# A nanobody interface with ribonuclease VapC

The target was ribonuclease VapC, from the Terrabacteria group. Its binding site combined a hydrophobic helical patch with flanking charges and loops. All structures and binding effects described here were computed, not measured.

Target sequence: MKLVDANVLLYAVDRGAEHHRVAKAWLDAAIAGPETVLMPWVSLLAFVRLVTHPSVYEHPLQVGQALDVVDGWLAAAAVVAPEPDARHAARLRELLDATGRGGNLVNDAHLAALALAHRASVVTFHSDFGRFPGVTWERPD

Starting nanobody: QVQLVESGGGLVQAGGSLRLSCAASGSIDSFLAIGWYRQAPGKQRELVAAILLKDILSYADSVKGRFTLSRDNAKNTVYLQMNSLKPEDTAVYYCNVLDEGEYWGQGTQVTVSS

Folding the sequences together gives this model.
């Protein structure tokens, strides 16, 4: 299973972004492929907030357009939006204790906890996930 | 609440350089976006450059190739290196953070003389 970070989603849509072609190619292949693609709502909401925000983009998407993109992803047979289970808070505690930090790592630890629960690899352009014990991650090639 | 302190503005001749700094009260890795906006007299505020999701760099077309974003996570600071400055870059430059809410600095004046 692959769990998708928000930066992959944003790169896949933003034609002007540095990693657009790599992210779009990876995401299109993953959605059409046999392996489950986990798109957590924390990643989907970050995508919607950024692509619609006039302080972020000169020509932002309308909210309906952004949600049409999300609908398209979630309609794919390979795509699932994972939810935290009853052990999610315990996994967060273990991951954040191992780093000795909170604050800016909490959203990354949330993704890491979801990935552990599903035995998934986090797909991201960041390398920050190596700090979480037992979490695998990969960069779109 | 996020507090933002801008510095580095000033007067410079066309073709010159300035480096703006924005020090944030929180960790910049946790913000959805952090960046720079500018407003010239009688004009709308416009995006200059921003970091999205800690790594994605967005630049306005008018500054691409001349301006460079960078950051120092240890200091919770974002920098805007402005090279090859033109009179049309004259504006008040604002730091902006998008997180749970949107936060603005007080602004720093950049004046480019011909």
């Amino acid at each position: 299973m692959k769990l998708v970070d928000a930066n992959v989603l944003l790169y896949a849509v933003d034609r002007g972004a540095e990693h657009h072609r790599v992210a779009k190619a990876w995401l299109d292949a993953a959605i059409a492929g046999p392996e489950t693609v986990l798109m957590p709502w924390v990643s989907l909401l970050a995508f919607v907030r950024l692509v619609t925000h006039p302080s972020v983009y000169e020509h932002p998407l309308q909210v309906g357009q952004a949600l049409d993109v999300v609908d398209g992803w979630l309609a794919a047979a390979a795509v699932v939006a994972p939810e935290p289970d009853a052990r999610h808070a315990a996994r967060l505690r273990e991951l954040l204790d191992a780093t000795g930090r909170g604050g800016n790592l909490v959203n990354d630890a949330h993704l890491a906890a979801l990935a552990l629960a599903h035995r998934a690899s986090v797909v991201t352009f960041h390398s920050d996930f190596g700090r979480f014990p037992g979490v695998t991650w990969e960069r779109p090639d | 609440q996020v507090q933002l302190v801008e510095s580095g503005g000033g007067l410079v001749q066309a073709g010159g350089s300035l480096r703006l700094s924005c020090a944030a009260s929180g960790s910049i890795d946790s913000f959805l976006a952090i960046g720079w906006y500018r407003q010239a007299p009688g004009k709308q505020r416009e995006l200059v450059a921003a970091i999205l999701l800690k790594d994605i760099l967005s630049y306005a077309d008018s500054v691409k190739g001349r301006f460079t974003l960078s950051r120092d996570n240890a200091k919770n600071t974002v920098y805007l290196q402005m090279n090859s400055l033109k009179p049309e870059d004259t504006a008040v430059y604002y730091c902006n953070v998008l997180d749970e809410g949107e936060y603005w600095g007080q602004g720093t004046q950049v004046t480019v003389s011909s």

Residues are numbered sequentially along each chain, not by an antibody scheme. Initially, the binder's CDR2 loop laid Leu52, Leu53 and Ile56 around target Leu10, while binder Lys54 paired with target Asp108 and Asp128. Leu32 in CDR1 rested against target Ala46, Arg49 and Leu50, and Leu98 in CDR3 met target His53.

## The helical patch and its charged borders

The first variant combined Asp29 to Phe, Leu32 to Glu, Lys54 to Arg and Asn96 to Lys. It was predicted to bind far more tightly than the start and became the current lead. Glu32 still lay against target Arg49 and Leu50 but added a salt bridge to the arginine, which leucine could not offer. Arg54 kept the bridge to target Asp108, lost that to Asp128 and hydrogen-bonded to His126. Phe29 only grazed target Asn104, and Lys96 had no stable partner. The new charge pair plausibly helped, although no swap was isolated.

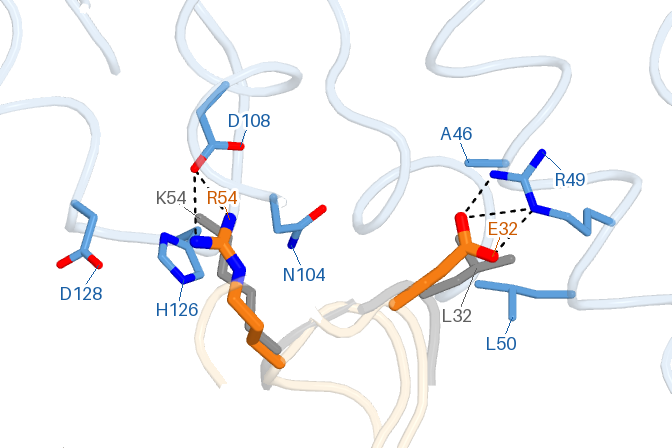
Lys54 to Arg and Leu32 to Glu, with old side chains gray, new ones orange, and target residues including Arg49, Asp108 and His126 blue. Dashes in these pictures mark polar contacts in a single prediction; only those that persist from model to model count as bonds in the text.

Glu32 to Gln, Leu53 to Ser and Asp55 to Phe gave far weaker predicted binding than the current lead. No reliable pose emerged. Glutamine lacked the charge that paired with target Arg49, and serine was probably too small and polar to replace leucine against target Ala6 and Leu50.

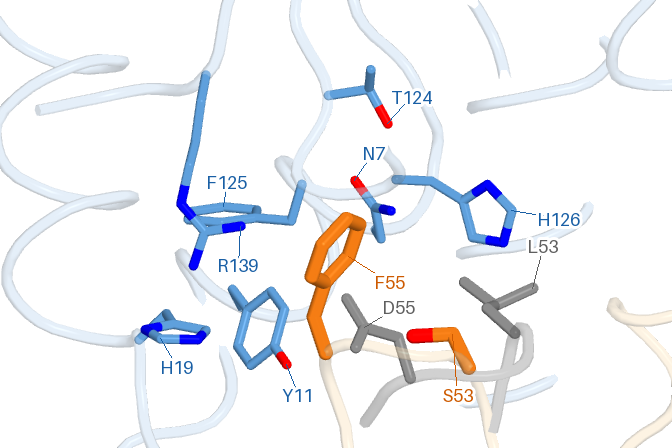
Asp55 to Phe and Leu53 to Ser, overlaid on the earlier pose near target Asn7, Tyr11 and His126.

Glu32 to Arg, Ala50 to Lys, Arg54 to Pro and Asp55 to Gly made computed binding much weaker. The binder could not be placed with confidence, leaving only the old contacts as clues. Arg32 would have faced a like charge in target Arg49, Lys50 might have crowded target Val56, and Pro54 could not pair with target Asp108.

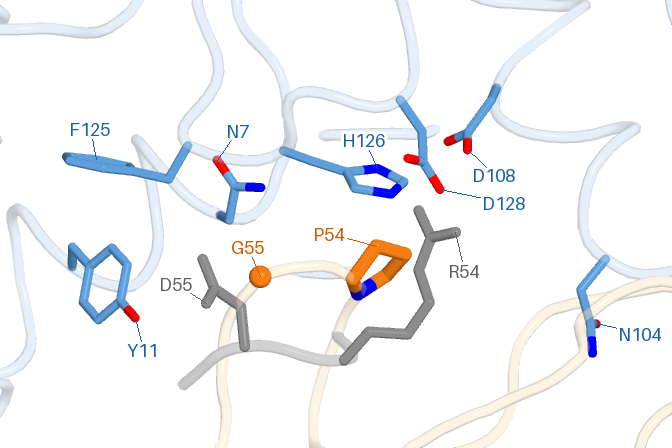
Arg54 to Pro and Asp55 to Gly near target Asp108, His126 and Asp128.

With Ser30 to Ala, Phe31 to Leu and Leu53 to Ile, the binder was expected to hold far more loosely than the current lead. Its pose was uncertain. Both CDR1 residues had merely brushed target Asn104, whereas Leu53 had nestled against target Ala6, Asn7 and Leu50. This suggested, without proving, that shape mattered at position 53 as well as hydrophobicity.

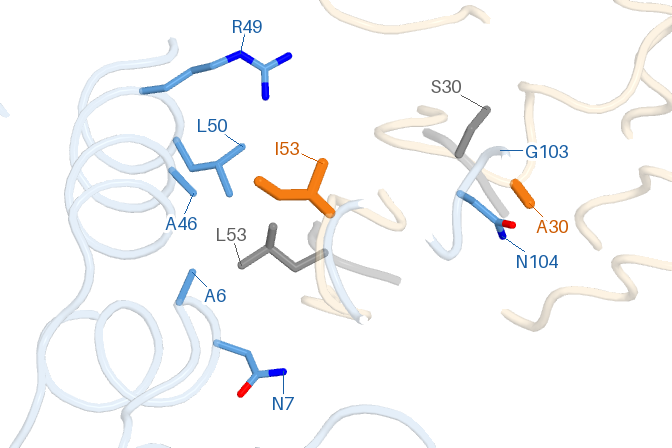
Leu53 to Ile and Ser30 to Ala near target Ala6, Leu50 and Asn104.

## The end of CDR2 and the CDR3 loop

Against the current lead, Ser58 to Asn with Asp99 to Gly was predicted to be stronger, and both swaps were carried forward. Like serine, Asn58 hydrogen-bonded to the backbone of target Val56 and leaned on target Tyr57. Position 99 in CDR3 made no persistent contact before or after, so the contacts did not explain the gain.

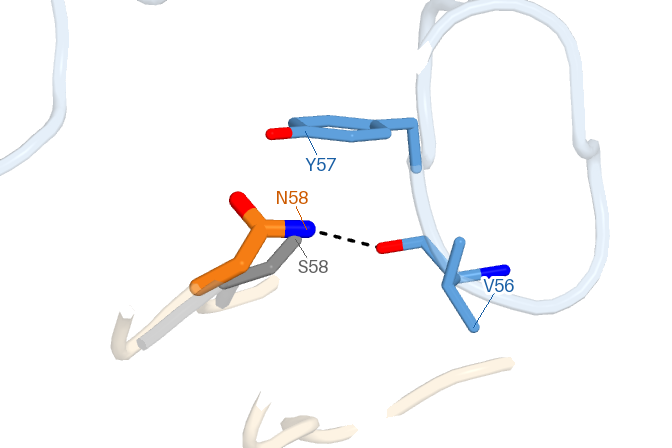
Ser58 to Asn beside target Val56 and Tyr57.

Lys96 to Asn, Gly99 to Asp and Glu102 to Gln strengthened modelled binding, and this variant became the current lead. The first two swaps restored starting residues. None of these CDR3 positions engaged the target steadily in either form. Elsewhere, the backbone of binder Phe29 gained a hydrogen bond to target Asn104, and binder Leu52 reached target Leu50, so the benefit may have been indirect.

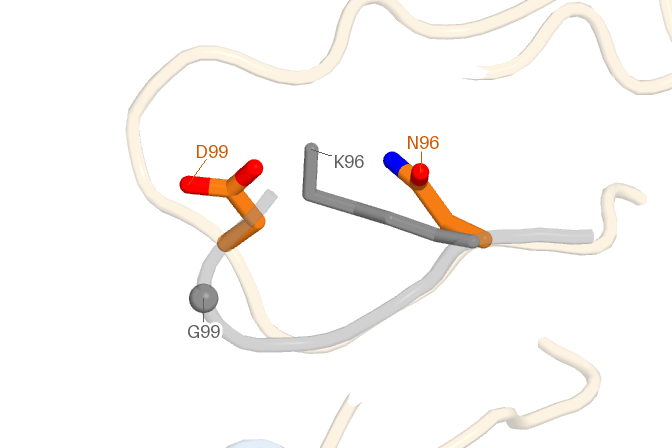
Gly99 to Asp and Lys96 to Asn, with no target residue near enough to draw.

## The region of target Arg49, Asn104 and Asp108

Glu32 to Arg with Leu53 to Phe was predicted to bind much more loosely than the current lead. No dependable pose was found. The charge reversal presumably turned attraction to target Arg49 into repulsion, and the aromatic ring may not have fitted where leucine had met target Ala6, Asn7, Leu10 and Leu50.

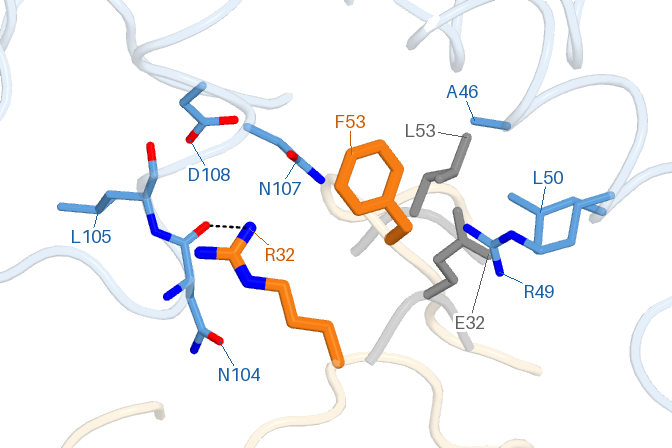
Leu53 to Phe and Glu32 to Arg near target Ala46, Arg49 and Leu50.

Phe29 to Ser with Arg54 to Lys was computed to be far weaker than the current lead. Position 29 lost its backbone hydrogen bond to target Asn104. In the current lead, Arg54 bridged both target Asp108 and Asp128, whereas lysine paired only with Asp108. Arginine's broad guanidinium group may have suited this acidic pair better, although lysine had reached both in the starting design.

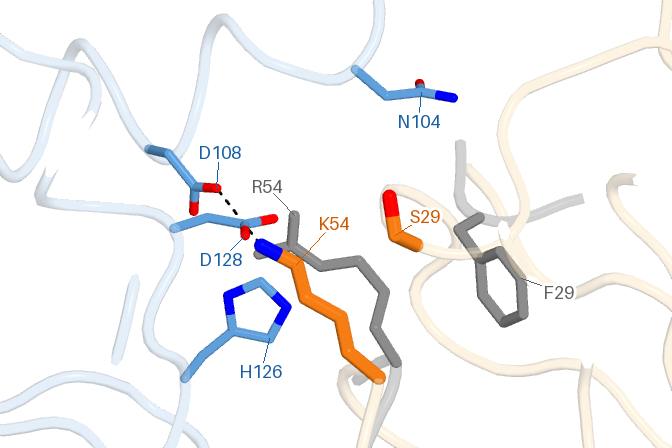
Arg54 to Lys and Phe29 to Ser near target Asn104, Asp108 and Asp128.

## The CDR2 face and neighbouring CDR1

Phe29 to Asp, Leu52 to Ile, Asp55 to Thr and Leu98 to Met weakened predicted binding. Asp29 lost the backbone bond to target Asn104, Ile52 no longer reached target Leu10, and Thr55 hydrogen-bonded to target His126 instead of Tyr11. Met98 added contact with target Leu50 and Val56, but this apparently did not compensate.

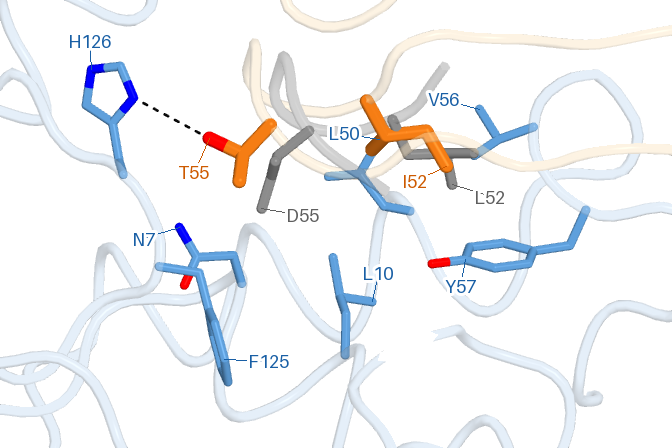
Leu52 to Ile and Asp55 to Thr near target Leu10, Tyr57 and His126.

The variant with Leu53 to Glu, Asp55 to Asn and Ile56 to Val was expected to bind far less tightly than the current lead. The pose shifted, and Glu53 left target Ala6, Asn7 and Leu10 to pair with target Arg49, while binder Glu32 lost its own bridge. Asn55 exchanged target Tyr11 for His126, and binder Val56 retained isoleucine's contacts. A charge in the hydrophobic patch probably disrupted the fit despite forming a new salt bridge.

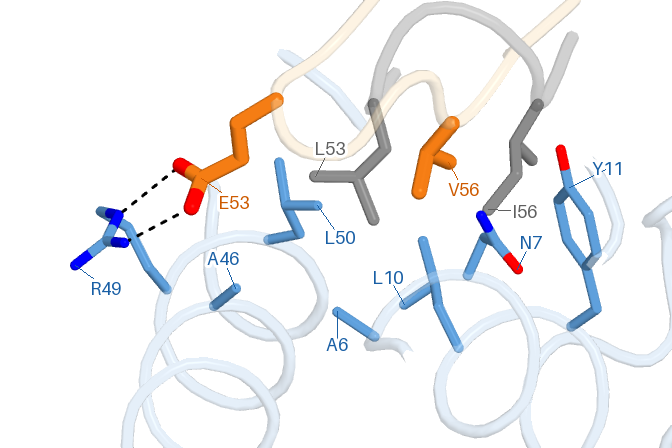
Ile56 to Val and Leu53 to Glu near target Leu10, Arg49 and Leu50.

Relative to the current lead, Ser27 to Ala, Glu32 to Gly, Leu53 to Val and Ile56 to Asn gave much weaker modelled binding. The complex had no convincing arrangement. Ser27 had lacked a steady partner, so likelier causes were the missing charge opposite target Arg49 and reduced hydrophobic cover over target Leu10.

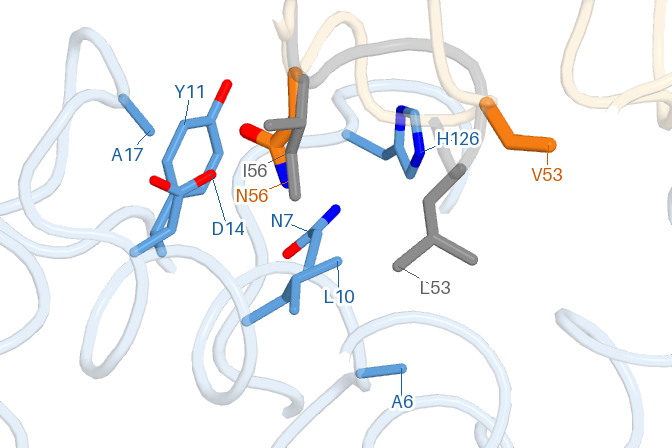
Leu53 to Val and Ile56 to Asn, overlaid on the earlier pose near target Asn7, Leu10 and Tyr11.

Ser27 to Arg with Leu53 to Phe made predicted binding far weaker. Again the binder could not be reliably positioned. Because Ser27 had made no lasting contact, the result pointed to a poor fit for phenylalanine between target Ala6 and Leu50, though an effect of the added charge was not excluded.

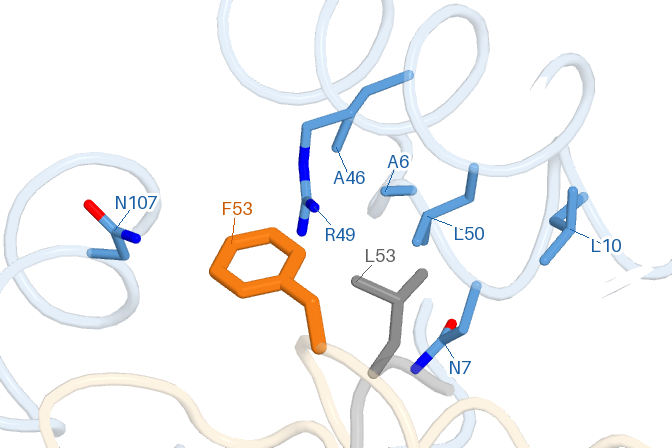
Leu53 to Phe near target Ala6, Asn7, Leu10 and Leu50.

Glu32 to Gly with Leu52 to Met was computed to bind far more loosely than the current lead. Met52 preserved leucine's contacts with target Leu10, Leu50, Val56 and Tyr57, whereas Gly32 hardly reached target Arg49. The lost salt bridge was the simplest explanation, perhaps compounded by glycine's flexibility.

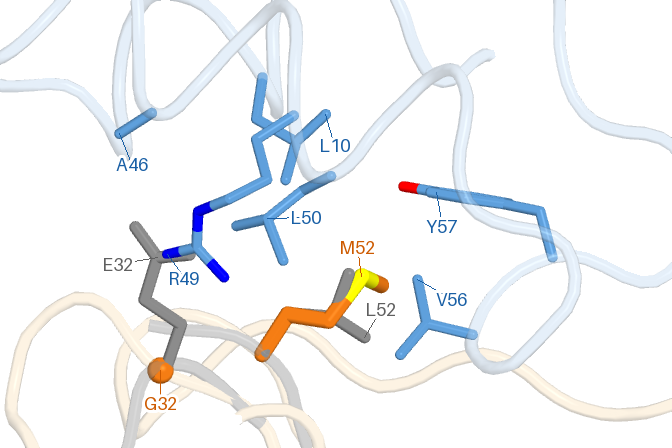
Leu52 to Met and Glu32 to Gly near target Arg49, Leu50 and Tyr57.

Leu52 to Phe, Asp55 to Glu and Ile56 to Met were together predicted to be weaker than the current lead. Phe52 lost target Leu10, as isoleucine had, and Glu55 bonded to target His126 in place of Tyr11. Met56 kept its predecessor's partners. Similar chemistry in different shapes seemed insufficient to preserve the fit.

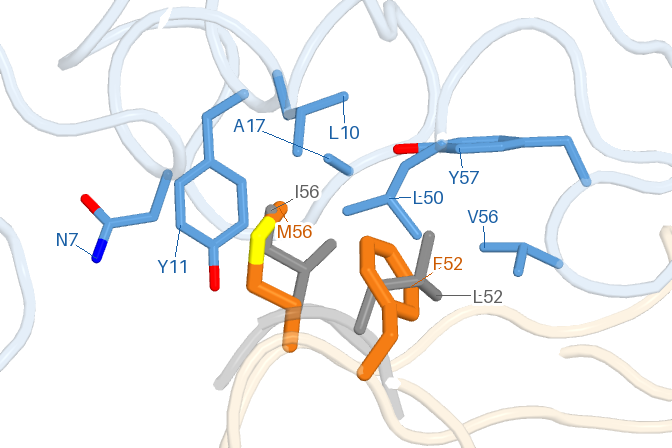
Leu52 to Phe and Ile56 to Met near target Leu10, Tyr11 and Tyr57.

Phe29 to Tyr, Leu53 to Met and Arg54 to Lys sharply weakened modelled binding. Tyr29 hydrogen-bonded to target Asp128 but lost the backbone bond to target Asn104. Met53 gave up target Asn7, and Lys54 again missed target Asp128. Each swap was conservative, and their shares of the loss could not be separated.

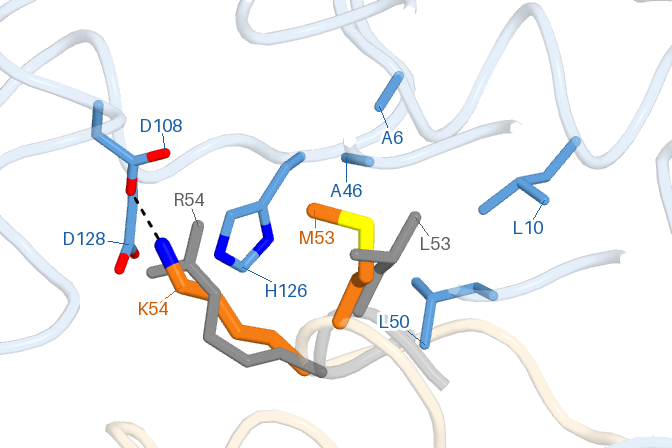
Leu53 to Met and Arg54 to Lys near target Leu10, Asp108 and Asp128.

## The interface as a whole

The best design carried Asp29 to Phe, Leu32 to Glu, Lys54 to Arg, Ser58 to Asn and Glu102 to Gln. Its interface was confidently modelled, and its predicted binding far exceeded that of the start.

Final sequence: QVQLVESGGGLVQAGGSLRLSCAASGSIFSFEAIGWYRQAPGKQRELVAAILLRDILNYADSVKGRFTLSRDNAKNTVYLQMNSLKPEDTAVYYCNVLDEGQYWGQGTQVTVSS

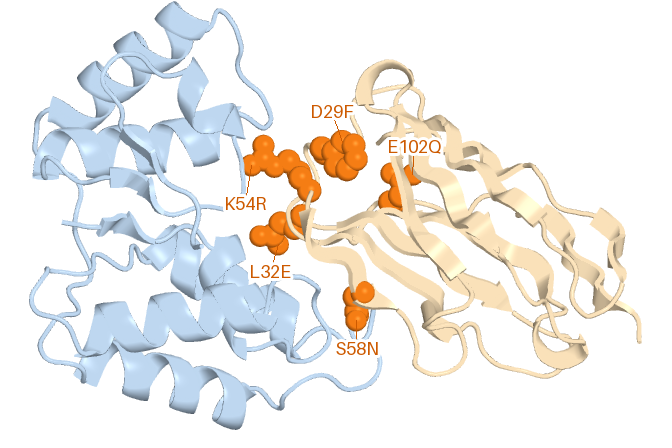
The final complex, with the target pale blue, the binder pale orange and side chains that differ from the start as orange spheres.

The predictions favored an aliphatic core of binder Leu52, Leu53 and Ile56 around target Leu10, flanked by complementary charges: binder Glu32 for target Arg49, and binder Arg54 for target Asp108 and Asp128. At the rim, the favored design hydrogen-bonded through the Phe29 backbone to target Asn104, through Asp55 to target Tyr11, and through Tyr37 and Asn58 to the backbone of target Ser55 and Val56.

The predictions disfavored removing or reversing the charge at binder position 32, replacing Arg54, and reshaping the core. Every variant that replaced Leu53, even with another hydrophobic residue, fared far worse. Because swaps always came in groups, these preferences for individual positions remained inferences.